Mutating a nanobody against a PAS fold-4 domain

The target was a PAS fold-4 domain-containing protein from a Chloroflexota bacterium.

Target sequence: METTQATSRRTGPETRPAALATGPGHVVVHGNPAFRAMFGDGAVGLPARESMLGLPPAAFDLLDAVLRRGRPLAGWIRVDDREWRLTATPRREFGTNEVYGVAFHLRARDDLPIASSS

Starting nanobody, numbered sequentially along the chain: QVQLVESGGGLVQAGGSLRLSCAASRRTSSIFSMAWFRQAPGKEREFVAKIIWSDGRTTYGDSVKGRFTISRDKGKNTVYLQMDSLKPEDTAVYYCAADVFESLDDDHNWFDYWGQGTQVTVSS

Modelled complex:
């Protein structure tokens, strides 16, 4: 018998493809299960441009901009006739605070809630 | 990439009005925001106005608030700057700028794409 929070599984958003990359070539050093489903298990260990097939240049321009600016950015990209929101955050080395990589995730546009008022 | 072309600059008397245009041509990237900056000789470049492409929300520099209006026409990929009640202090080269990335923090002054600028001269 559940006596607490019937909706206690405030389920977070559905798992989005997400990855960690290192260096100016954006070598993918980790990808979650959704990332591996989208780009294949072999994508880990490769530069993002070589492992993330089907992404437009704009995606990699965004990752480059995160490294250059050292700030979190987002943008819309088109992959296989779907729009995706790419969100990326700088990875910083403890101690020096230097940006050494990018953490990022993708969310398809049709996964975003649409709030409407009458 | 995004290429920006300003037009509409010129000479105008103080108290007059002028409308600048900036047409954006792009191949692969969506525009997130566009802005106008200006630079007078010997001065640092100054923020004038910004518009968020998707919802039309605007931000203005203090020196132009109430006198200038930024707007956009999404169908023509163009932003406009309507400048009213012009003063000699508004004399500057006006630059159009664009960003294709949404900043996720509160500070958003980085623009990677710039036009060549258009001269505005306000005579007394």

All structures and binding effects described here were computed, and none was measured.

The first variant carried D107N in the nanobody's CDR3 loop, where D107 hydrogen bonded through its backbone to R71 in a target loop. The mutation was predicted to be neutral, and the starting design remained the reference. N107 also hydrogen bonded to R71, and binder H108 came to rest against that arginine, so the charge at 107 appeared dispensable.

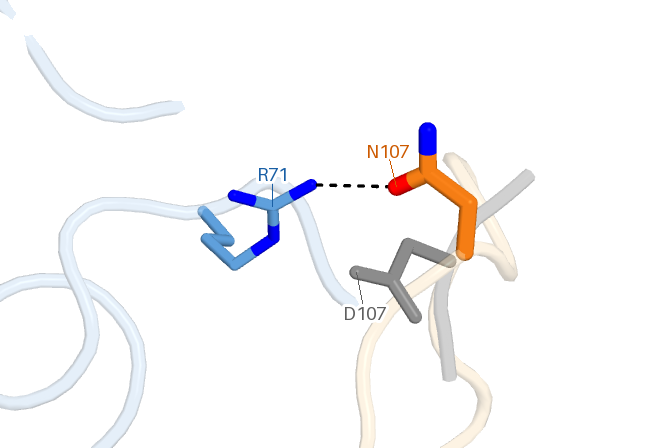
D107N beside target R71, with the old side chain in gray, the new one in orange and target residues in blue. Each close-up shows one of several predicted models, with close polar atoms joined by dashes; only those that persist from model to model count as bonds in the text.

W110D replaced a CDR3 tryptophan that lay against R69 on a target helix. Predicted affinity increased, and this variant became the reference. D110 still touched R69 and added a backbone hydrogen bond to it, while binder H108 gained a hydrogen bond and packing with target R71. A small acidic residue probably suited these arginines better than a bulky ring.

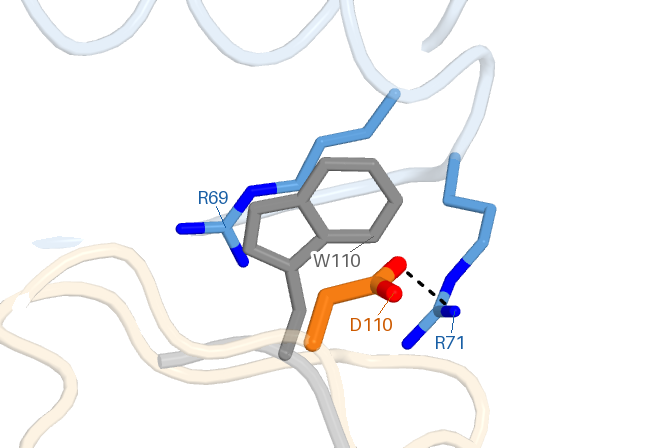
W110D with target R69 and R71.

N109S changed the neighboring binder residue, which had no lasting contact with the target. The variant ranked worse and was dropped. S109 made no steady contact either. Binder D106 and D110 gained salt bridges to target R71 and R69, respectively, while H108 lost its hydrogen bond to R71. These contacts did not readily explain the result, though the asparagine may have helped shape the loop.

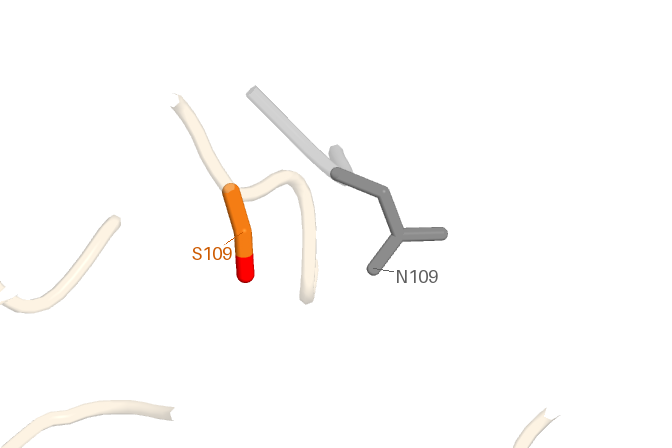
N109S, with no target residue near enough to be drawn.

L104M altered a CDR3 leucine that packed against target P72, L73 and A74, where a loop enters a strand, and shared a backbone-to-backbone hydrogen bond with P72. The modelled interaction got weaker, so leucine stayed. Methionine kept these contacts and reached target T87, but binder H108 lost its hydrogen bond to R71. A longer, more flexible chain may have fitted this patch less neatly.

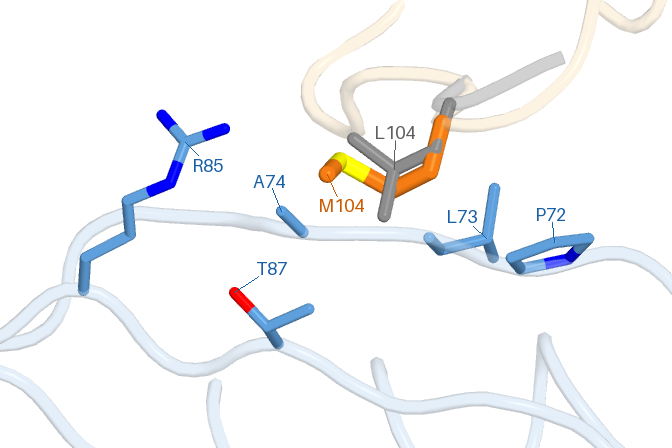
L104M with target P72, L73, A74, R85 and T87.

L104Y put an aromatic ring in place of the same leucine over target P72, L73 and A74. Predicted affinity decreased sharply, and the mutation was discarded. No reliable binding pose emerged, so new contacts could not be assigned. Tyrosine was plausibly too bulky for a position where the two backbones lay so close.

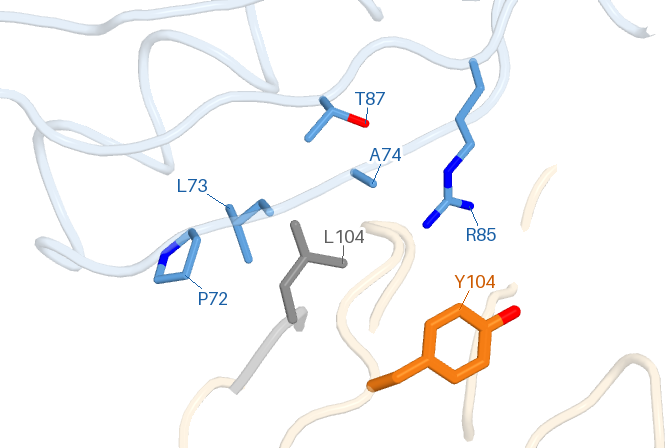
L104Y overlaid on the reference pose, with target P72, L73, A74, R85 and T87.

F101D exchanged a CDR3 phenylalanine that nestled against D61, L62 and A65 of the target helix and L73 of the strand. This was predicted to be strongly deleterious, and the reference stood. The variant could not be placed on the target with confidence. In the old pose, aspartate would have removed a large nonpolar surface and brought a negative charge near target D61, both likely penalties.

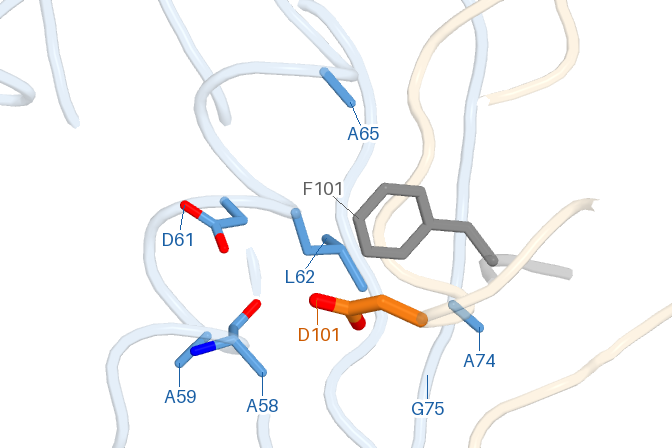
F101D overlaid on the reference pose, with target residues including D61, L62 and A65.

D112E lengthened an acidic CDR3 side chain that formed salt bridges with R68 and R69 on the target helix. The variant ranked better and took over as the reference, carrying W110D with it. E112 kept the salt bridges and also packed against R69, while binder H108 lost its contacts with R71 and D110 its packing on R69. The extra methylene may have eased the reach to the arginines in this version of the loop.

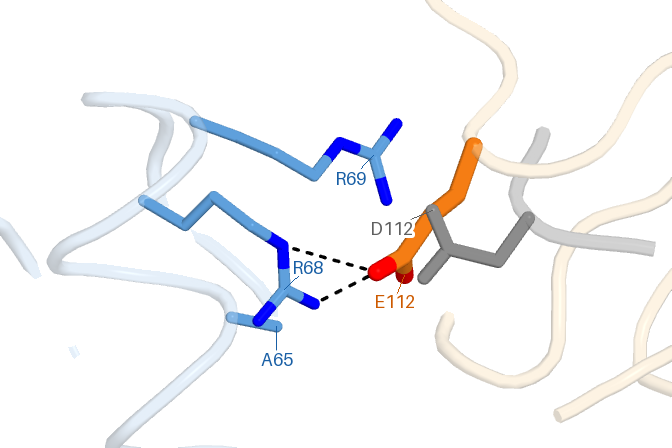
D112E with target A65, R68 and R69.

L104P introduced a ring at the leucine that covered target P72, L73 and A74 and hydrogen bonded to the P72 backbone. Predicted affinity was essentially unchanged, and leucine was retained. Proline covered the same residues but, lacking an amide hydrogen, lost the hydrogen bond. Binder D105 also stopped packing on P72. Proline's compactness and rigidity may have offset those losses.

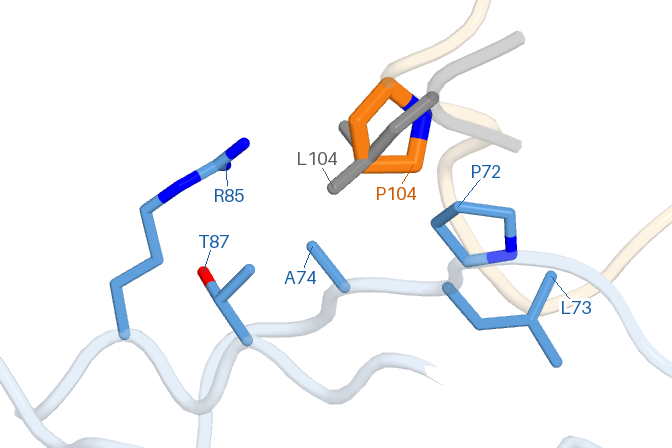
L104P with target P72, L73, A74, R85 and T87.

D105Y replaced a CDR3 aspartate that formed a salt bridge with target R71 and leaned on P72. The modelled interaction weakened, leaving the reference as it was. Tyrosine still touched P72 but could not form the salt bridge, suggesting that charge was worth more here than added surface.

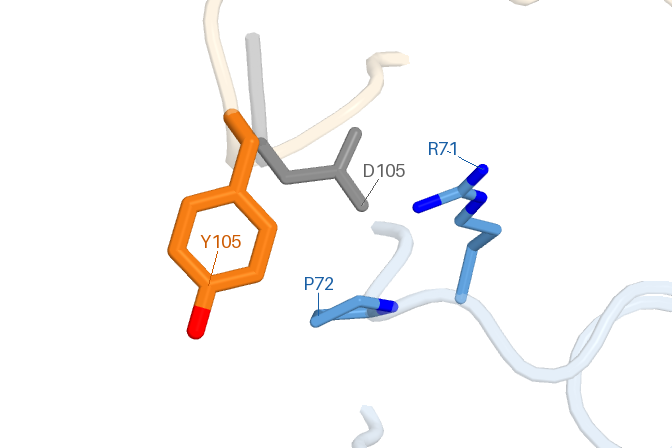
D105Y with target R71 and P72.

S103P changed a CDR3 serine that had hydrogen bonded to target R71 in the starting design but now only grazed P72 and L73. The mutation was predicted to be beneficial and joined W110D and D112E in the reference. P103 packed against target R71 and L73. Its nonpolar ring probably filled an underused space and may have stiffened the loop between binder E102 and L104, whose backbones bonded to the target.

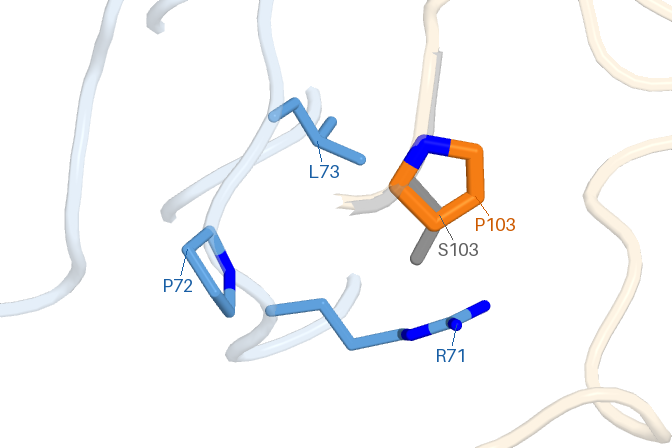
S103P with target R71, P72 and L73.

E112D restored the original aspartate where the binder's glutamate paired with target R68 and R69 and packed on R69. The two designs ranked about equally, and E112 was kept. D112 held the salt bridge to R68 and the packing on R69, but lost the salt bridge to R69. Glutamate's earlier advantage therefore seemed to depend on context, perhaps fading once P103 was present.

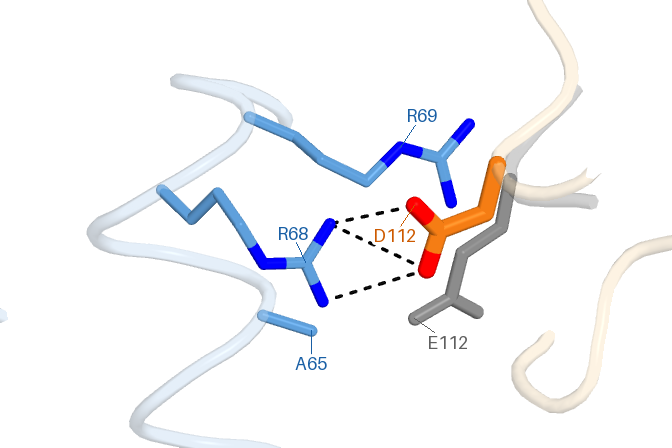
E112D with target A65, R68 and R69.

F101G removed the binder ring that sat against target D61, L62, A65 and L73. Predicted affinity decreased steeply, and phenylalanine stayed. Glycine only brushed L62, L73 and A74, and a new hydrogen bond from binder Y113 to target R68 did not compensate. Since glycine adds no charge, lost packing, perhaps with a looser backbone, seemed enough to undermine this site.

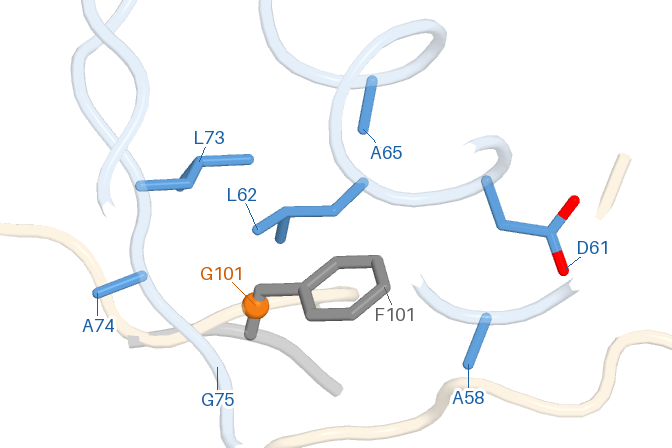
F101G with target residues including D61, L62, A65 and L73.

D99H substituted the CDR3 aspartate that formed a salt bridge with target R69. This variant ranked worse and was set aside. Histidine lost the salt bridge and made only glancing contact with target R71. Binder P103 also lost its packing on R71 and L73, and D110 its backbone hydrogen bond to R69, so D99 may have helped hold the surrounding loop in place.

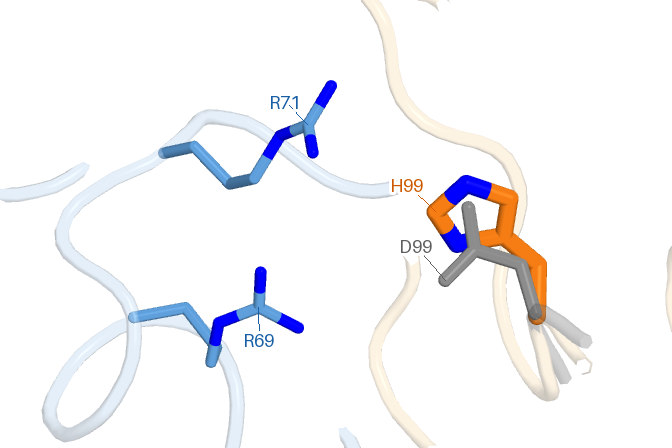
D99H with target R69 and R71.

P103D placed an acid where the binder's proline rested on target R71 and L73. The change was predicted to be deleterious, and proline was kept. D103 preserved that packing and formed salt bridges with R69 and R71, while binder E102 gained packing on A74. However, binder D107 and D110 lost their backbone hydrogen bonds to R71, and E112 its packing on R69. The new acid may have competed for arginines that were already engaged, while giving up proline's rigidity.

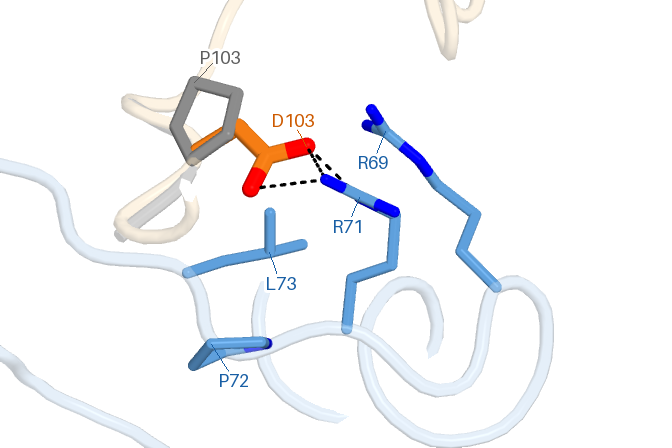
P103D with target R69, R71, P72 and L73.

F101V put a small, branched hydrophobic residue in place of the binder ring contacting target D61, L62, A65 and L73. The modelled interaction became weaker, and the mutation was not adopted. Valine reached L62 and L73 but not D61 or A65. Elsewhere, binder D107 gained packing on R71 and E112 lost it on R69. The penalty was milder than with glycine or aspartate, consistent with a site that rewards nonpolar bulk.

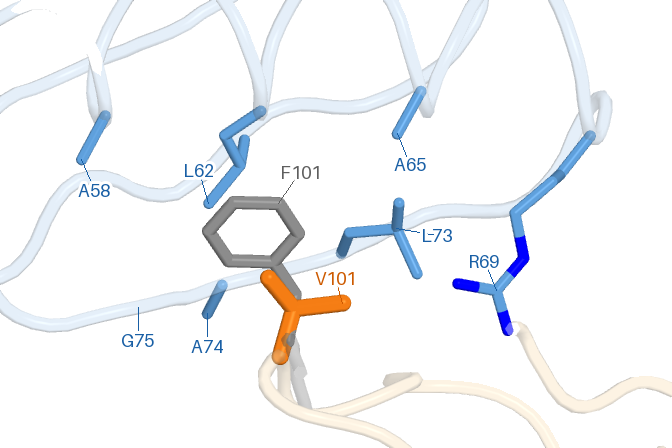
F101V with target residues including L62, A65 and L73.

The best design overall combined S103P, W110D and D112E. It ranked far better than the starting nanobody and had a confidently predicted interface, in which D110 formed salt bridges and backbone hydrogen bonds with both target R69 and R71.

Final sequence: QVQLVESGGGLVQAGGSLRLSCAASRRTSSIFSMAWFRQAPGKEREFVAKIIWSDGRTTYGDSVKGRFTISRDKGKNTVYLQMDSLKPEDTAVYYCAADVFEPLDDDHNDFEYWGQGTQVTVSS

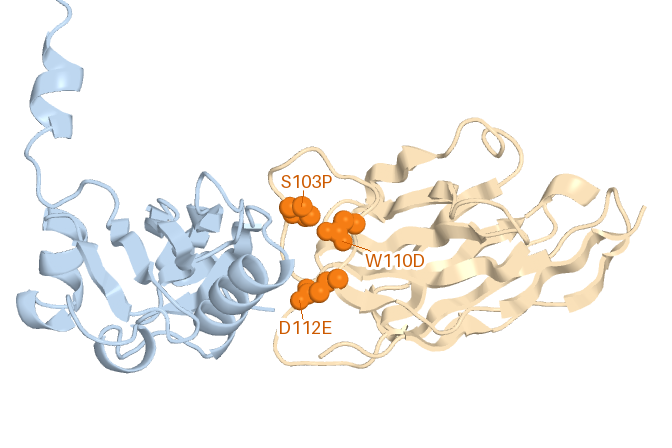
The final complex, with the target in pale blue, the binder in pale orange and the mutated side chains as orange spheres.

For this target, the predictions favored a CDR3 with a nonpolar center and acidic surroundings. Binder position 101 did best with the large hydrophobic ring of phenylalanine, spanning target D61, L62, A65 and L73. Proline suited position 103, and leucine or proline suited 104, over target P72, L73 and A74. Binder E102, which was never varied, bonded to the backbone of target A74 and paired with R85. Target R68, R69 and R71 were best met by aspartates at binder positions 99, 105 and 110 and an acid at 112, where glutamate matched or outranked aspartate. Position 107 tolerated asparagine.

The predictions disfavored shrinking or charging position 101, putting a longer or bulkier side chain at 104, removing the acids at 99 or 105, and swapping N109 for serine. They also argued against adding acids indiscriminately: aspartate at 103 gained salt bridges, yet ranked below the proline it replaced.